The target is a CDI immunity protein domain-containing protein from Paenibacillus, or possibly one domain of it: MFENINFYPGLVKYNEYKIDSSTILHGDNDDLQEDMFFVRYPNNYALDVGWYLGTQSFLIFIVRNLNWDEPVLRKECFTYSELEANVIQLSDWLKQLNKDFL

The starting design is a helical minibinder of 67 residues: ELRGALSGATDRQRAAFKRALVLALENGTFEEQLASLARDYGFTDEQRAYFQSRYDSLRARQRREAQ

Here is the predicted structure of the unmutated complex.
């Protein structure tokens, strides 16, 4: 996912599910999982993307110190295009927060 | 059936799993982490099997991409 986005200085820790705007977003799709995409940043922020059956949507989490109990941000996206647009915007924000590590 | 365990997991159980997943991918401690979480967060046997399957699937995919 997001292969045209540069996440530096974030390090993509996993990106193992190959989906795009043509992917059918049903709970029966085994390529839709809560653990789809994860980027870890030097300032201990992280960007987390997954598909959640309970909401039938993508959730974006920004967490600090791996604390999903108190996320910095939680955002729901219902289409891949909406997801990609938000990831672009949030990755730019995370890059700015990490500018001292560039 | 593993999907049924997904629908029964609480937000707190999911948060605990995600933290353990990331740490285990970095440090290789998943089975110790999962055993501790199952005790502390009250995972059912089905939930534990599901979370184990998620880790195993990610690790297997990563190994294929590295080769």
């Amino acid at each position: 996912m997001f292969e045209n986005i540069n996440f530096y200085p974030g390090l993509v820790k996993y990106n193992e599910y190959k989906i795009d705007s043509s992917t059918i977003l049903h709970g029966d799709n085994d390529d839709l999982q809560e653990d789809m995409f994860f980027v870890r940043y030097p300032n201990n922020y992280a960007l987390d993307v997954g598909w959640y059956l309970g909401t039938q949507s993508f959730l974006i989490f920004i967490v600090r110190n791996l604390n999903w109990d108190e996320p910095v941000l939680r955002k729901e996206c219902f289409t891949y295009s909406e997801l990609e647009a938000n990831v672009i915007q949030l990755s730019d924000w995370l890059k700015q927060l990490n500018k001292d590590f560039l | 059936e593993l999907r049924g365990a997904l629908s029964g997991a609480t937000d707190r159980q999911r948060a605990a799993f995600k933290r353990a997943l990331v740490l285990a991918l970095e440090n290789g401690t998943f089975e110790e982490q999962l055993a501790s979480l199952a005790r502390d967060y009250g995972f059912t046997d089905e939930q534990r099997a599901y979370f184990q399957s998620r880790y195993d699937s990610l690790r297997a995919r990563q190994r294929r991409e590295a080769q």

The site spans several of the target's strands and the loops beside them. It combines acidic residues, including Glu16, Asp30, Glu34, Asp35 and Asp48, with the aromatic and nonpolar side chains of Tyr14, Phe38, Leu66 and Trp68. The binder meets it mainly through its second and fourth helices. All the structures and binding outcomes here come from a prediction model, and none has been measured in an experiment.

Round 1 swaps the binder's Gln62 to Lys, in the fourth helix, and predicted binding is essentially unchanged. Both side chains hydrogen bond to the backbone of the target's Lys13 and rest against its Glu16. Lysine adds a salt bridge to Glu16 without apparent benefit, so the starting design remains the running best.

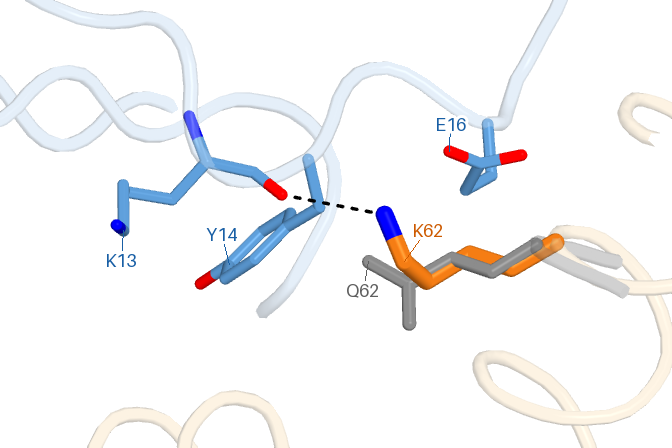
Gln62 to Lys, with the old side chain in gray, the new one in orange, and the target's Lys13, Tyr14 and Glu16 in blue. Dashes in these pictures mark polar contacts in a single prediction; only those that persist from model to model count as bonds in the text.

Round 2 tries Gln62 to His, which scores below the running best. Histidine only grazes the target's Lys13 and Glu16, and the backbone hydrogen bond disappears. Since glutamine and lysine both make that bond, the position may need a flexible side chain that can reach it. Gln62 stays.

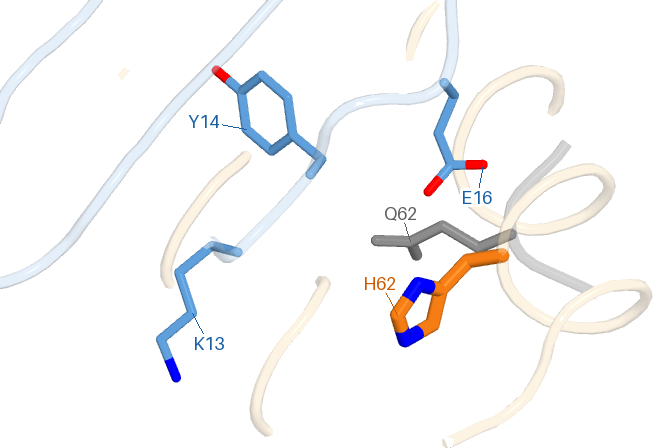
Gln62 to His, beside the target's Lys13, Tyr14 and Glu16.

In round 3, Arg54 to Glu in the fourth helix lowers predicted affinity. Arginine hydrogen bonds to the target's Tyr17 and Gln33 and forms a salt bridge with its Asp35. Glutamate gives these up and puts a negative charge near Asp35, probably turning attraction into repulsion. The swap is dropped.

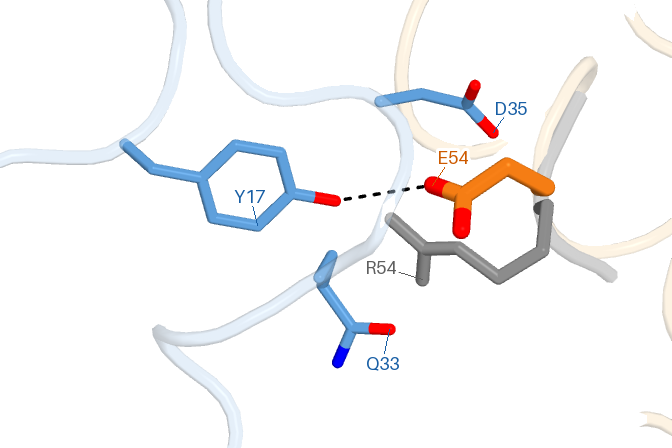
Arg54 to Glu, with the target's Tyr17, Gln33 and Asp35.

Round 4 changes Lys18 to Arg in the binder's second helix, and predicted binding is reduced. On the target, lysine pairs with Asp48, lies against Trp68, and hydrogen bonds to Tyr52 and the backbone of Glu34. Arginine keeps much of this but trades the backbone bond for a salt bridge with Glu34, while the binder's neighboring Arg19 loses contact with Trp68. The charge is the same, so the bulkier tip may be the problem.

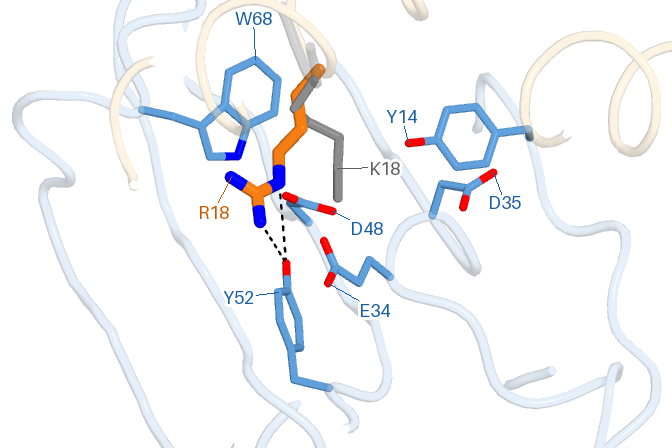
The binder's Lys18 to Arg, among the target's Glu34, Asp48, Tyr52 and Trp68.

Arg54 to Pro, in round 5, scores far below the running best. The prediction cannot place this binder on the target with confidence, so there are no new contacts to interpret. Proline removes the charge that paired with the target's Asp35 and, lacking a backbone amide hydrogen, may also disrupt the fourth helix.

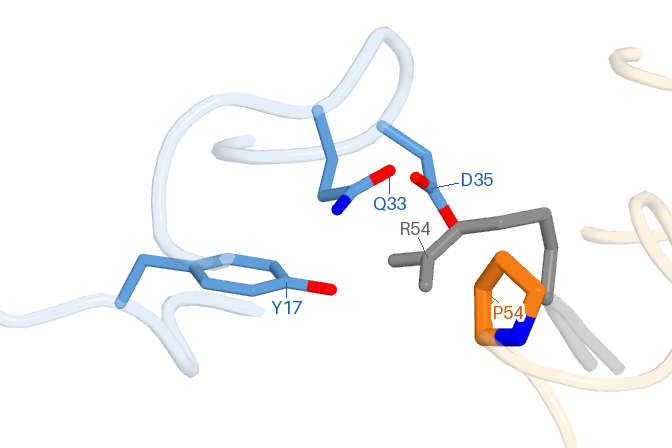
Arg54 to Pro, shown with the target's Tyr17, Gln33 and Asp35.

Round 6 swaps Glu65 to Arg, near the end of the fourth helix, and predicted binding is improved. The glutamate sits close to the target's Glu16, one negative charge beside another. Arginine instead settles against Glu16 and forms a salt bridge, so relief of that repulsion is a plausible cause. This variant becomes the running best.

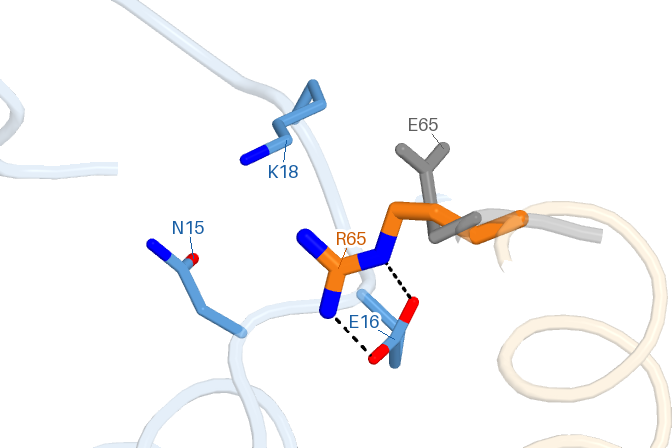
Glu65 to Arg, near the target's Asn15, Glu16 and Lys18.

Predicted affinity is lower in round 7, with Val22 to Met in the second helix. Valine sits against the target's Phe38 and Leu66. Methionine keeps both and also reaches its Tyr14, so the contacts alone do not explain the loss. A compact, branched side chain may fit this patch better than a long, flexible one, and Val22 stays.

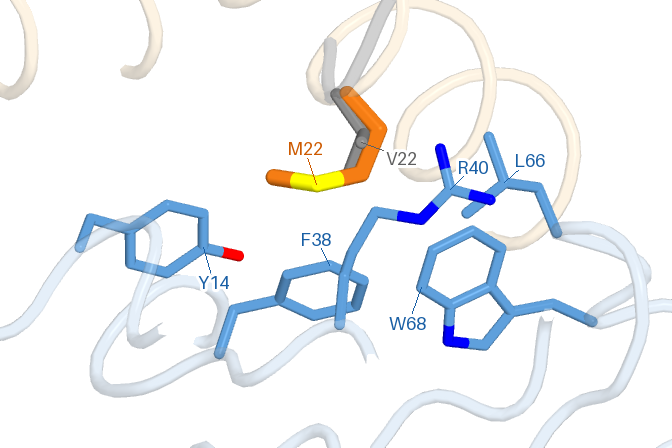
Val22 to Met, with the target's Tyr14, Phe38, Arg40, Leu66 and Trp68.

Round 8 takes Arg3 to Ser, in the first helix, and scores about level with the running best. Arginine hydrogen bonds to the backbone of a target loop at Gly27, Asn29 and Leu32, whereas serine merely brushes the target's Leu53. Those bonds apparently contribute less than their appearance suggests. With nothing gained, Arg3 is retained.

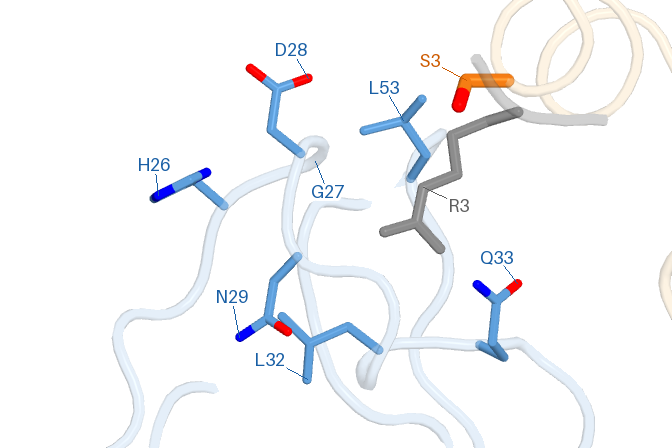
Arg3 to Ser, beside the target's Gly27, Asn29, Leu32 and Leu53.

In round 9, Arg61 to Gln in the fourth helix gives higher predicted affinity. Arginine contacts the target's Glu16 and Tyr17, bonds to the Glu16 backbone and pairs with Asp31. Glutamine simply rests on Glu16, while the binder's Arg54 and Leu58 gain close contact with the target's Asp35. The smaller residue may let the helix seat better, though its own contacts do not explain the gain. Gln61 is carried forward with Arg65.

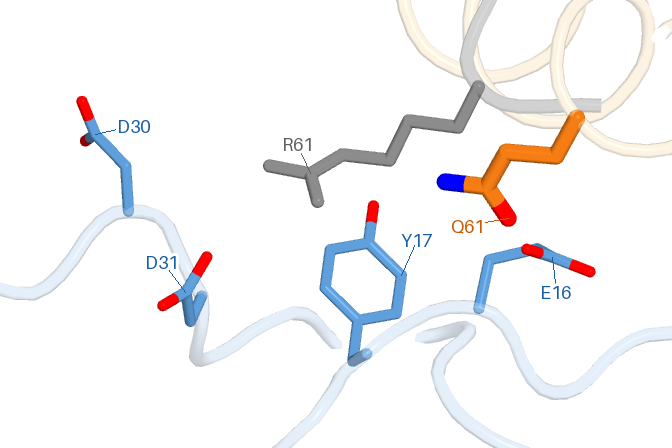
Arg61 to Gln, with the target's Glu16, Tyr17, Asp30 and Asp31.

Round 10 tries Arg3 to Asp, and predicted binding is sharply reduced. In the running best, arginine has a salt bridge to the target's Asp30 as well as its bonds to the loop backbone. Aspartate makes no lasting contact. Because serine loses those backbone bonds at little cost, the likelier cause is a negative charge facing an acidic loop.

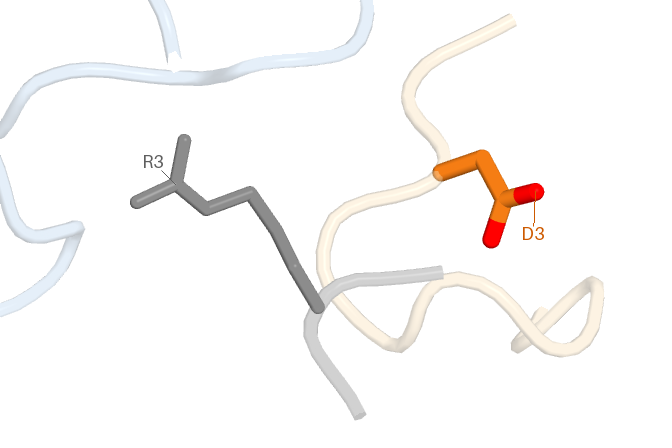
Arg3 to Asp, with the old binder laid onto the new pose and no target residue close enough to draw.

Round 11, Ala15 to Gln in the second helix, scores far below the running best. Alanine's methyl group tucks against the target's Trp68 and Asp69, and glutamine keeps only the Trp68 contact. Some contacts appear elsewhere without making up the difference, which suggests that this spot has little room for a longer, polar side chain.

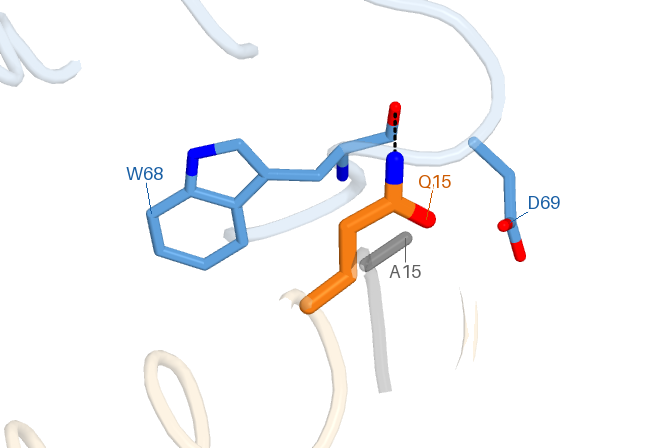
Ala15 to Gln, next to the target's Trp68 and Asp69.

With the binder's Lys18 to Leu in round 12, predicted affinity is much lower. Leucine lies against the target's Asp35 and Trp68, but it can make neither the salt bridge to Asp48 nor the hydrogen bond to the Glu34 backbone. Taken with the arginine result, this suggests that both the charge and the shape of lysine matter here.

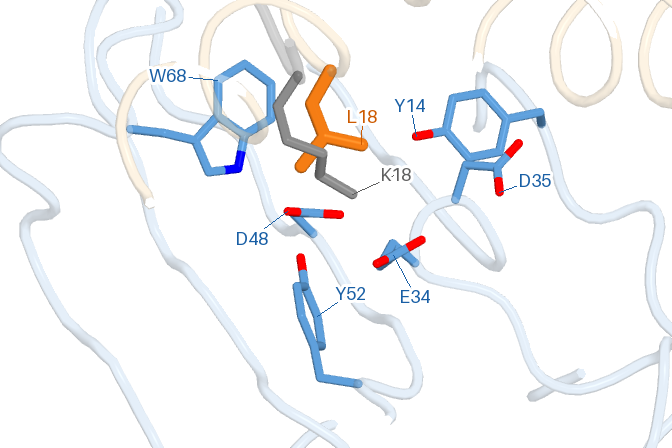
The binder's Lys18 to Leu, among the target's Glu34, Asp35, Asp48 and Trp68.

Round 13 swaps Glu1 to Arg, at the binder's N-terminus, and scores above the running best. Glutamate places its negative charge near the target's Asp30. Arginine makes only glancing contact with that residue, so the benefit probably comes from a better match of charges rather than from a specific bond. Arg1 joins the running best.

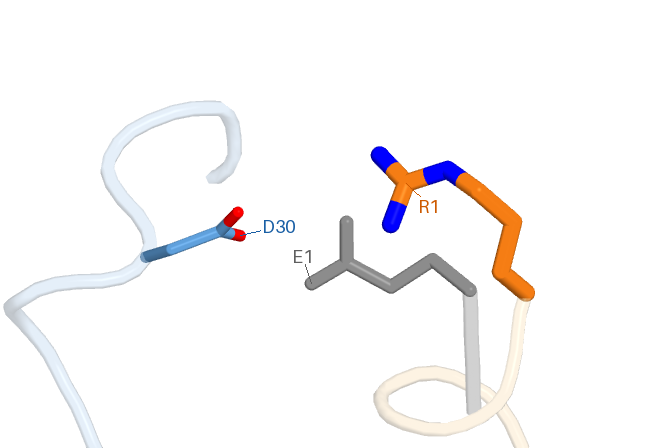
Glu1 to Arg, near the target's Asp30.

In round 14, Arg54 to Gly greatly reduces predicted binding. Arginine at this stage forms salt bridges with the target's Glu16 and Asp35 and leans on its Gln33. Glycine hardly reaches Asp35, and its flexibility may loosen the helix. The binder's Arg1 picks up a salt bridge to Asp35, but that does not rescue the variant.

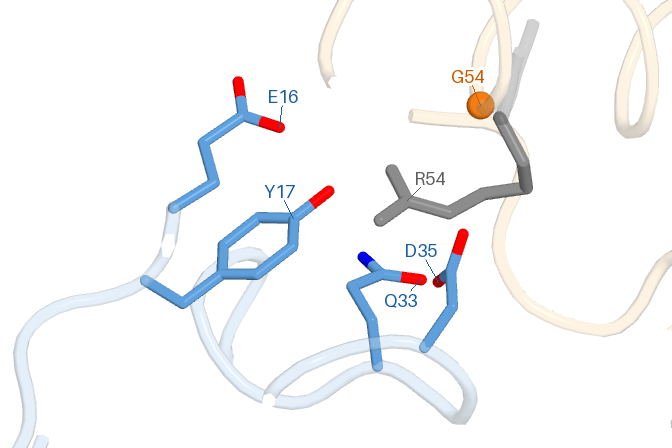
Arg54 to Gly, with the target's Glu16, Tyr17, Gln33 and Asp35.

Round 15 changes Leu23 to Phe in the second helix, and predicted affinity is far lower. Leucine nestles against the target's Leu66, while phenylalanine finds no consistent partner on the target. Both are hydrophobic, so shape is the likely issue: the rigid ring may be unable to sit where the branched chain does.

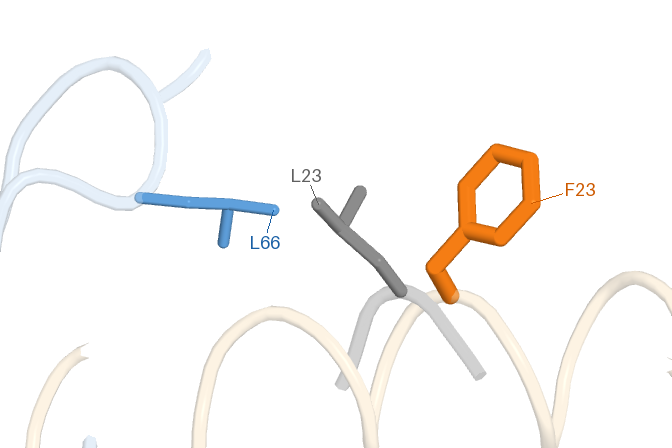
Leu23 to Phe, beside the target's Leu66.

Ser57 to His, in the fourth helix, scores far below the running best in round 16. Serine's hydroxyl hydrogen bonds to the target's Glu16. Histidine presses against Glu16 without that bond, and the binder's Arg54 loses its salt bridge to the same residue. The ring may be crowding a space suited to something small.

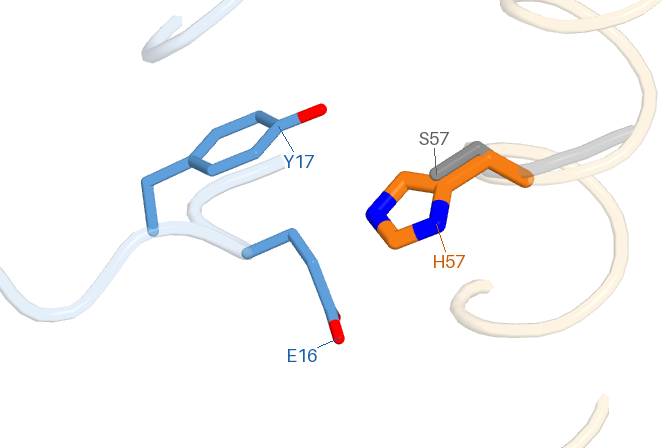
Ser57 to His, with the target's Glu16 and Tyr17.

Round 17 tries Leu21 to Lys in the second helix, and predicted binding is reduced. Leucine rests against the target's Asp35. Lysine forms a salt bridge with it and a hydrogen bond to the target's Tyr14, but the binder's Lys18 loses its bond to the Glu34 backbone, and Arg54 and Ser57 lose theirs to the target's Glu16. The new bonds seem not to repay the loss of leucine's fit and the disturbance around it.

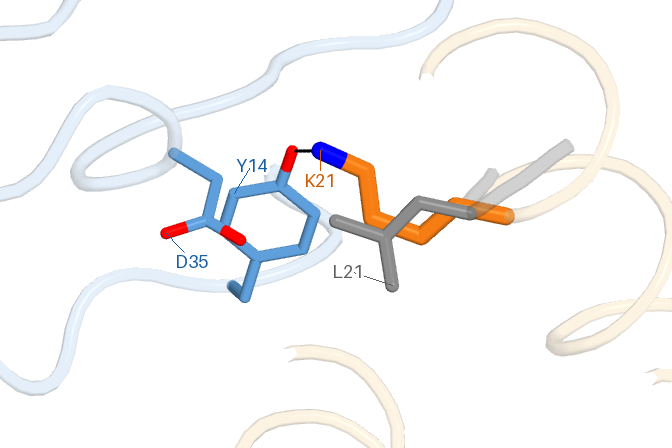
Leu21 to Lys, beside the target's Tyr14 and Asp35.

In round 18, Leu21 to Glu gives much lower predicted affinity. Glutamate still touches the target's Asp35, but now brings a like charge up against it. With both charged replacements losing, the position appears to prefer a nonpolar side chain, and repulsion would explain why the acid fares worse. Leu21 stays.

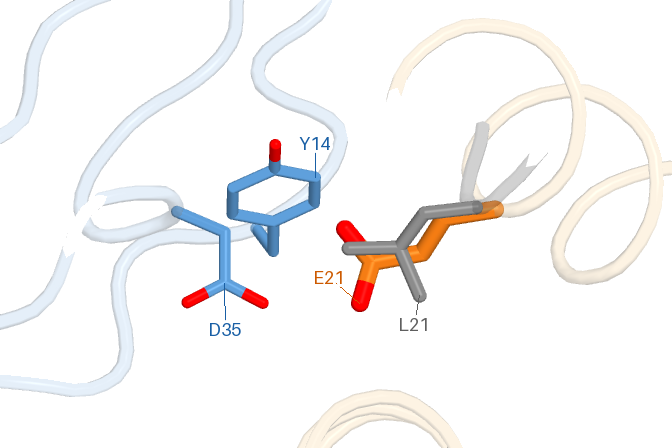
Leu21 to Glu, beside the target's Tyr14 and Asp35.

Round 19 swaps the binder's Leu34 to Met, in the third helix, and predicted binding is improved. Neither side chain keeps up any contact with the target, and the binder's Arg54, Ser57 and Leu58 all lose contacts with the target's Glu16. The interface therefore does not explain the gain, although a change in the binder's internal packing is possible. Met34 is kept.

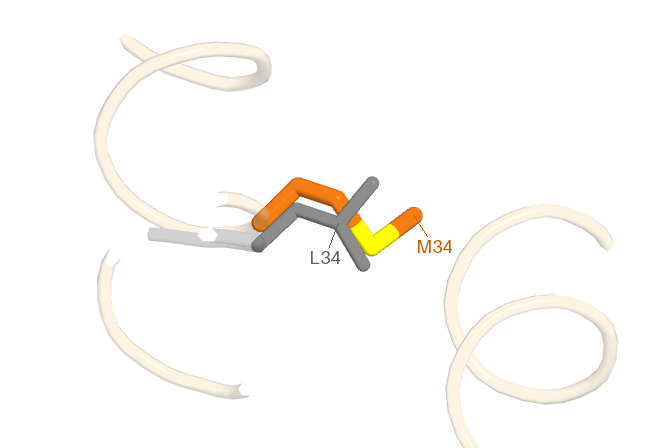
The binder's Leu34 to Met, with no target residue close enough to draw.

The overall best combines Glu1 to Arg, Leu34 to Met, Arg61 to Gln and Glu65 to Arg. It scores far above the starting design, and its interface is predicted with confidence. In this model, Gln61 touches the target's Tyr14 and Asn15 and hydrogen bonds to the Asn15 backbone. Arg65 now bonds to the backbone of the target's Val12, in place of its earlier salt bridge with Glu16.

Its sequence is: RLRGALSGATDRQRAAFKRALVLALENGTFEEQMASLARDYGFTDEQRAYFQSRYDSLRAQQRRRAQ

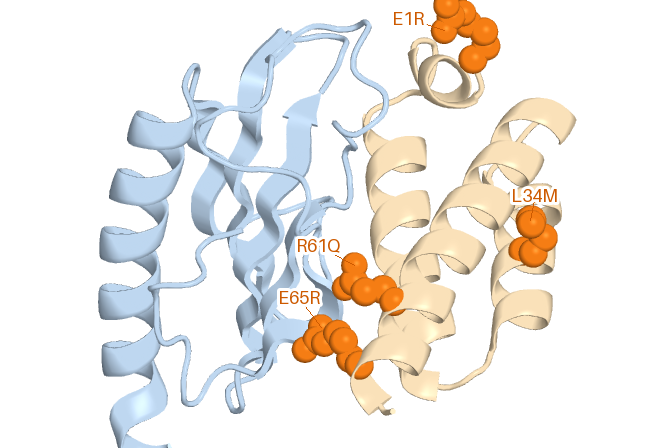
The whole final complex, with the target in pale blue, the binder in pale orange, and side chains that differ from the start as orange spheres.

Against this target, the predictions favor a binder with well-placed positive charges at positions 18 and 54. Lysine at 18 reaches the target's Asp48 and the backbone of its Glu34, and arginine at 54 pairs with its Asp35. Around them, the second helix does best with nonpolar side chains of modest size: Ala15 against the target's Trp68, Leu21 against its Asp35, and Val22 and Leu23 on the patch around its Leu66. Along the fourth helix, the preference is for a small serine at 57, glutamine over arginine at 61, and glutamine or lysine at 62 to reach the target's backbone. Away from the interface, methionine is favored over leucine at binder position 34, for reasons that remain unclear.

The predictions disfavor acidic residues facing the target's acidic surface, as at binder positions 1, 3, 21, 54 and 65. They also argue against larger side chains at 15, 22, 23 and 57, and against proline or glycine at 54. Positive charge improves predicted binding where it replaces a repelled glutamate at either end of the binder, but an added salt bridge is not enough by itself, as lysine at 21 and 62 shows.